# Reading an antibody interface with a DUF739 family protein

The target is a DUF739 family protein from an unclassified Turicibacter, possibly a single domain of it: MNKNKLKGKIVECGFTYKKMANFLGVSETTFTAKINGKTKFSIDEAKELSSRLCLNEDEILKIFFDKKLAKTQ

The starting binder is an antibody Fv: VH: QVQLQQSGAELVKPGASVKLSCKASGYTFTDYDMQWVKQRPGQGLEWIGEIDPEEGVINYNQKFKGKATLTVDTSSSTAYMQLSSLTSEDSAVYYCANDRVAADYWGQGTTLTVSS VL: DVVMTQTPLSLPVSLGDQASISCRSSQSDLPFDPALLIHWYLQKPGQSPKLLIYKGSKRASGVPDRFSGSGSGTDFTLKISRVEAEDLGVYFCSQEHGSLYTFGGGTKLEIK

The site is largely helical. The heavy chain (HC) brings acidic residues to target Lys18 and Lys19 and also meets Thr16 and Asn22. The light chain (LC) covers target Glu48, Ser51 and Arg52. Binder residues carry HC or LC labels and are numbered sequentially along each chain. All structures here are computed, so every effect on binding is a prediction, not a measurement.

## CDR-H3 and the light-chain loops

HC Asp99 forms a salt bridge with target Lys19. How does HC Asp99Gly compare with the starting design?

Result: It ranks higher and becomes the running best. Glycine makes no lasting target contact, so the contacts do not explain the gain. With HC Asp33 and Glu50 already pairing with Lys19, this aspartate may be dispensable or awkwardly placed.

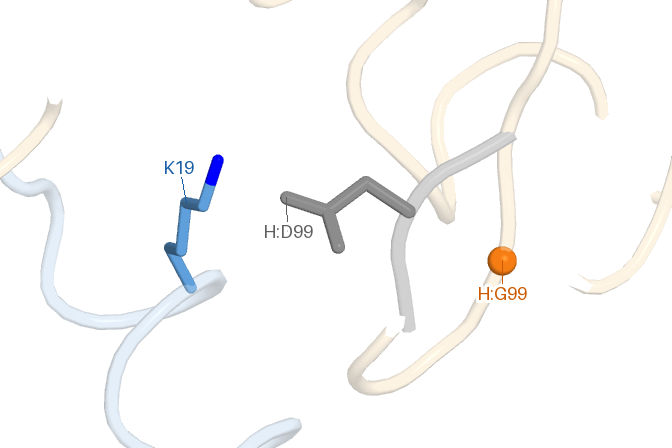
HC Asp99Gly near target Lys19, with the old side chain gray, the new one orange and target residues blue. The close-ups each come from a single predicted structure, whose polar contacts are dashed; a bond that most other predictions lack is treated as absent in the text.

HC Gly99 has no regular partner, LC Leu36 rests against target Glu48, and LC Glu96 pairs with target Arg52. What follows from HC Gly99Glu/LC Leu36Pro/LC Glu96Ala?

Result: The combination is predicted to be beneficial, and all three mutations are carried forward. HC Glu99 bridges to Lys19, LC Pro36 stays against Glu48, and LC Ala96 only grazes Arg52. The backbone of LC Gly98 now hydrogen-bonds to Arg52, while LC Lys55 gains packing against target Phe23 and Glu48, though a few other packing contacts disappear. Glutamate's longer reach may suit Lys19, but this variant cannot apportion the credit.

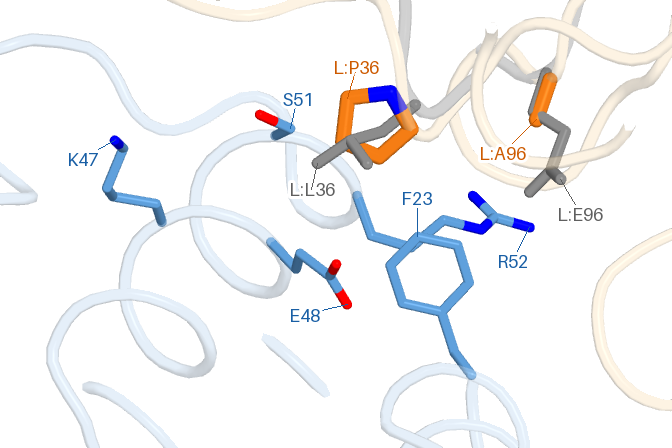
LC Leu36Pro/LC Glu96Ala with target Phe23, Lys47, Glu48, Ser51 and Arg52.

LC Ala96 lies at the edge of contact with target Arg52. What does LC Ala96Glu, a return to the starting residue, do?

Result: It ranks far lower, and alanine stays. No reliable pose emerges, so there are no new contacts to interpret. Despite the attractive charge pairing, glutamate may no longer fit the arrangement around Arg52 in this background.

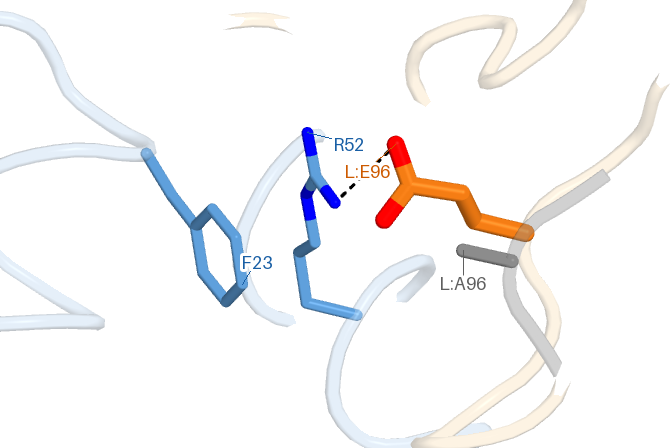
LC Ala96Glu with target Phe23 and Arg52.

## Around target Phe23 and Glu48

HC Val101 sits against the ring of target Phe23. Does HC Val101Ile change anything?

Result: The mutation is predicted to be neutral and is not kept. Isoleucine touches the same ring, suggesting that either branched hydrophobic side chain serves.

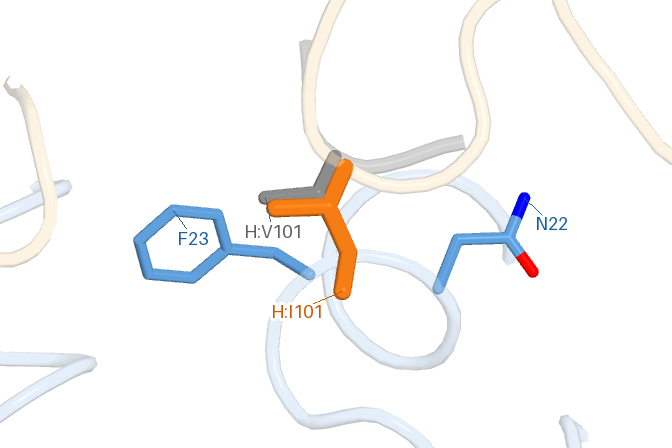
HC Val101Ile with target Asn22 and Phe23.

LC Leu37 lies against target Ser51 and Arg52. How does LC Leu37Tyr fare?

Result: The modelled interaction gets much weaker, so leucine remains. Tyrosine keeps both contacts and adds target Phe23, but LC Pro31 leaves Ser51 for target Glu57 and Ile60. The larger ring probably shifts CDR-L1 out of a better position.

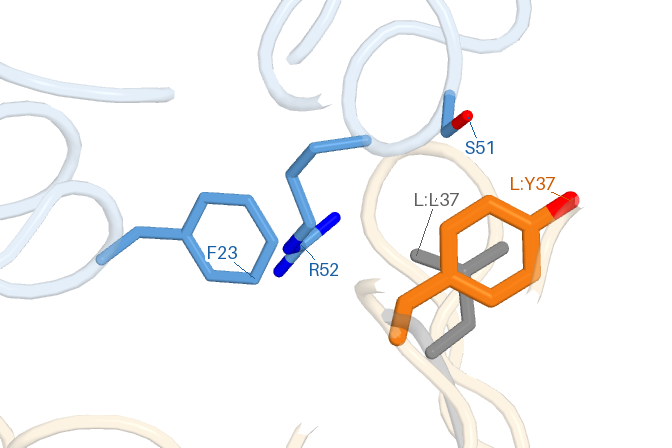
LC Leu37Tyr with target Phe23, Ser51 and Arg52.

HC Arg100 only brushes target Asn22 and Phe23. What is the effect of HC Arg100Val?

Result: It is predicted to be strongly deleterious and is dropped. Valine has no steady target partner. HC Val101 slips from Phe23 to target Gly25, LC Lys55 loses its Phe23 packing, and the LC Gly98 bond to target Arg52 disappears. Arginine may therefore help position its neighbours despite touching so little itself.

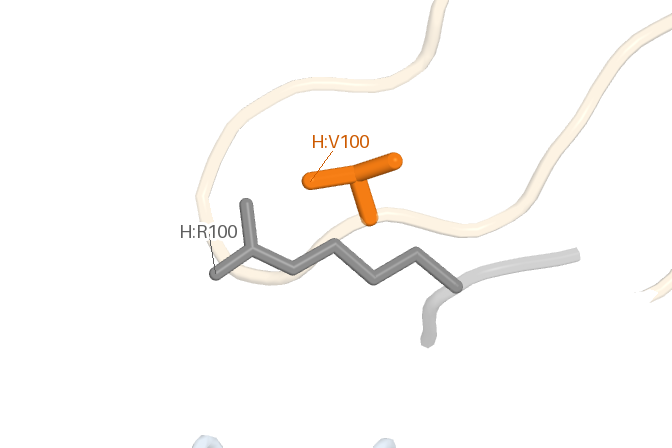
HC Arg100Val, with no target residue near enough to be drawn.

LC Lys58 makes marginal contact with target Glu48. Where does LC Lys58Arg rank?

Result: It ranks about level with the running best, which stands. Arginine is just as peripheral, and the conserved positive charge presumably offers Glu48 much the same attraction.

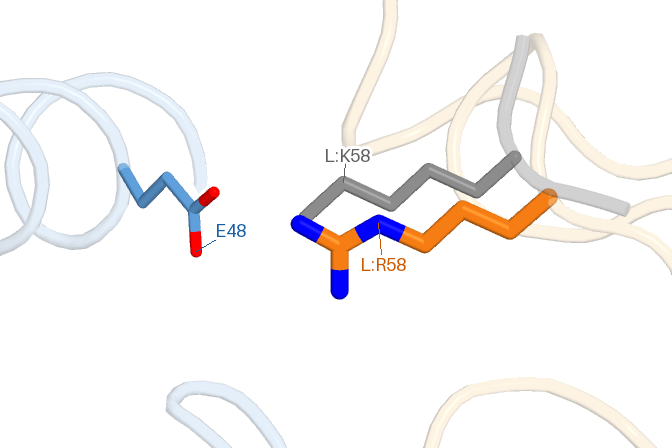
LC Lys58Arg with target Glu48.

## The heavy chain's acidic patch and nearby loops

HC Asp33 forms a salt bridge with target Lys19. What happens with HC Asp33Ser?

Result: The mutation is predicted to be harmless but brings no gain, so it is set aside. Serine makes no persistent target contact. HC Glu50 and Glu99 may supply enough negative charge for Lys19.

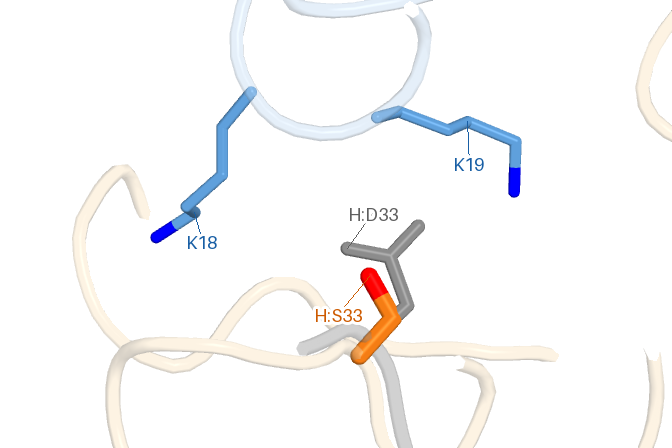
HC Asp33Ser with target Lys18 and Lys19.

HC Asp31 hydrogen-bonds through its backbone to target Asn22, LC Leu37 contacts target Ser51 and Arg52, and LC Tyr101 hydrogen-bonds to Arg52. How does HC Asp31Trp/LC Leu37Trp/LC Tyr101Asp perform?

Result: This variant ranks worse and is not adopted. HC Trp31 preserves the backbone bond. LC Trp37 touches target Phe23, Glu48, Ser51 and Arg52, hydrogen-bonding to Ser51 and the Glu48 backbone, whereas LC Asp101 scarcely reaches Arg52. HC Val101 loses Phe23 and LC Pro31 again loses Ser51. Bulk at LC 37 or the missing tyrosine bond could be responsible, but neither is isolated here.

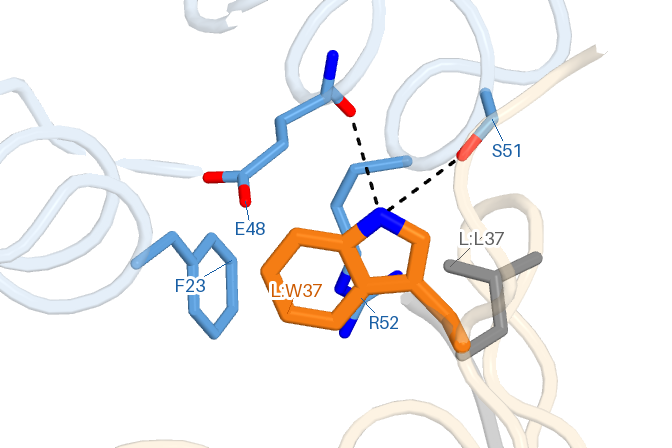
LC Leu37Trp with target Phe23, Glu48, Ser51 and Arg52.

HC Asp33 pairs with target Lys19, HC Val101 contacts target Phe23, and LC Tyr101 bonds to target Arg52. What comes of HC Asp33Gly/HC Val101Leu/LC Tyr101Leu?

Result: The set is predicted to be very harmful and is discarded. The complex has no dependable pose, leaving the cause unresolved. Both variants that replace LC Tyr101 rank lower, which hints at a role for it, though each carries other mutations.

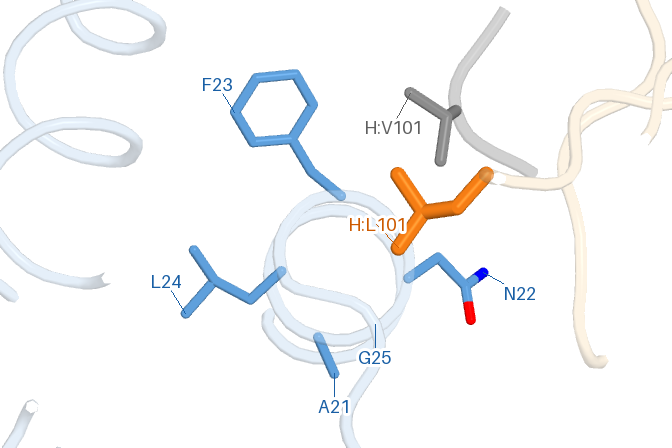
HC Val101Leu, with the variant overlaid on the earlier design's pose, beside target Ala21, Asn22, Phe23, Leu24 and Gly25.

HC Asp52 hydrogen-bonds to target Thr16 and forms a salt bridge with target Lys18. How does HC Asp52Val compare?

Result: The modelled interaction gets weaker, and aspartate is retained. Valine holds neither partner. Its nonpolar side chain cannot accept a hydrogen bond or balance a charge, which likely accounts for the loss.

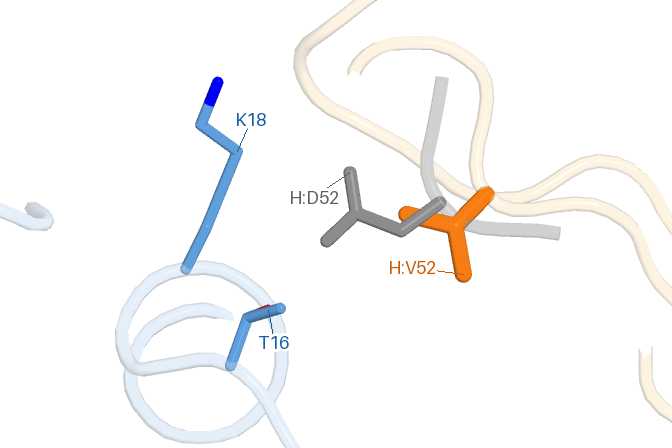
HC Asp52Val with target Thr16 and Lys18.

HC Asp33 still bridges to target Lys19 in the running best. What does HC Asp33Ile do?

Result: The ranking hardly moves, and the mutation is not kept. Isoleucine packs against Lys19, which gains a hydrogen bond from LC Tyr101. At target Lys18, the HC Asp52 salt bridge is lost and HC Glu54 gains packing. As with serine, the charge at HC 33 appears optional.

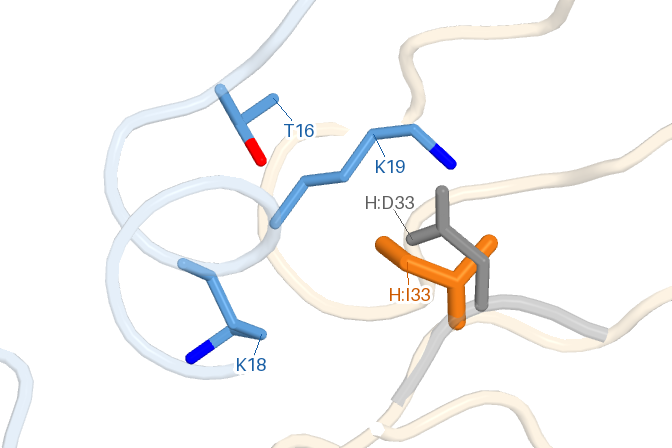
HC Asp33Ile with target Thr16, Lys18 and Lys19.

## CDR-L1 and CDR-H3

LC Leu37 offers only packing to target Ser51 and Arg52. How does LC Leu37Asn fare?

Result: It is predicted to be helpful and becomes the running best. Asparagine stays against Ser51 and hydrogen-bonds to its backbone. A compact amide plausibly suits this polar spot, adding a bond without the bulk of tyrosine or tryptophan.

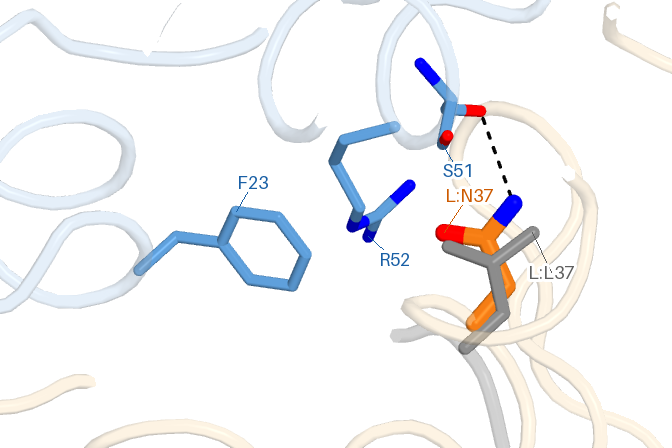
LC Leu37Asn with target Phe23, Ser51 and Arg52.

HC Arg100 lightly touches target Asn22 and Phe23. What is the effect of HC Arg100Lys?

Result: The mutation is predicted to be neutral, and arginine stays. Lysine makes the same faint contacts. Set beside valine, this suggests that length, positive charge or both matter here.

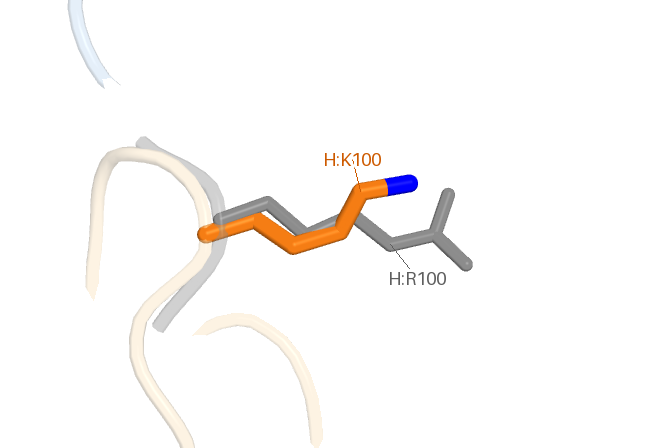
HC Arg100Lys, with no target residue close enough to appear.

LC Asp33 hydrogen-bonds through its backbone to target Ser51. Where does LC Asp33Pro rank?

Result: It ranks far worse and is rejected. Proline makes no stable target contact, although LC Asn37 gains packing against target Arg52. Lacking a backbone NH and restricting the loop's shape, proline may be unable to sustain the Ser51 bond.

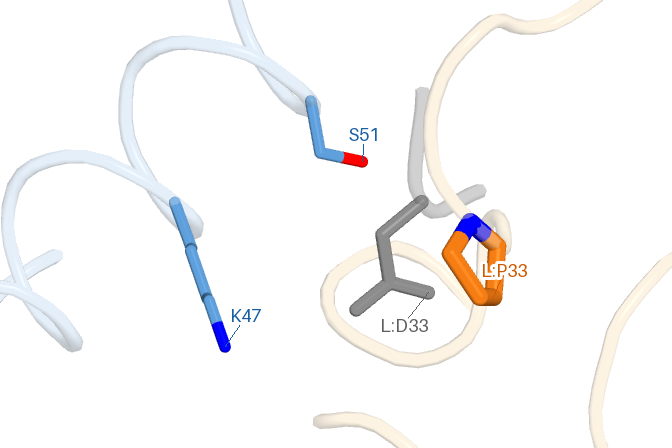
LC Asp33Pro with target Lys47 and Ser51.

## What the target asks of a binder

The best design overall carries HC Asp99Glu/LC Leu36Pro/LC Leu37Asn/LC Glu96Ala. It ranks far higher than the start, and its predicted interface is moderately confident.

Its sequence is: VH: QVQLQQSGAELVKPGASVKLSCKASGYTFTDYDMQWVKQRPGQGLEWIGEIDPEEGVINYNQKFKGKATLTVDTSSSTAYMQLSSLTSEDSAVYYCANERVAADYWGQGTTLTVSS VL: DVVMTQTPLSLPVSLGDQASISCRSSQSDLPFDPAPNIHWYLQKPGQSPKLLIYKGSKRASGVPDRFSGSGSGTDFTLKISRVEAEDLGVYFCSQAHGSLYTFGGGTKLEIK

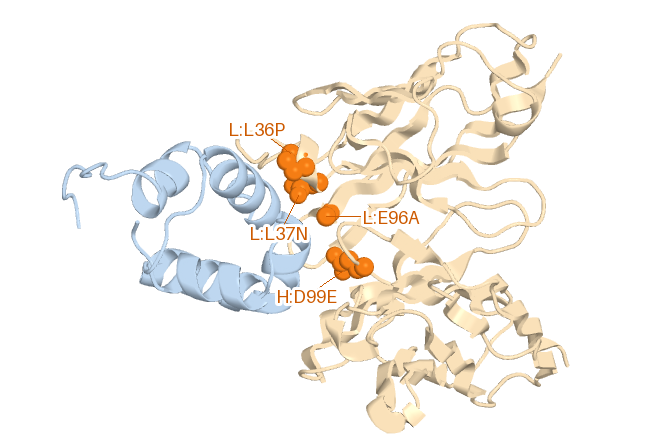
The whole final complex, with the target pale blue, the binder pale orange and side chains that differ from the start as orange spheres.

On the heavy chain, the predictions favor an acidic HC 52 facing target Thr16 and Lys18. HC Glu50 and Glu99 pair with target Lys19, while HC 33 tolerates serine or isoleucine. Target Phe23 accepts valine or isoleucine at HC 101, next to a long, basic residue at HC 100.

On the light chain, they favor a compact polar LC 37 and an intact LC 33 backbone bond at target Ser51. LC Pro36 and the basic residues at LC 55 and 58 meet target Glu48. Target Arg52 is held by LC Tyr101 and the LC Gly98 backbone, with a small residue preferred at LC 96.

The predictions argue against large aromatics at LC 37, proline at LC 33, glutamate at LC 96 in this background, and valine at HC 52 or HC 100. An extra contact or salt bridge appears worthwhile only when the surrounding loops can accommodate it.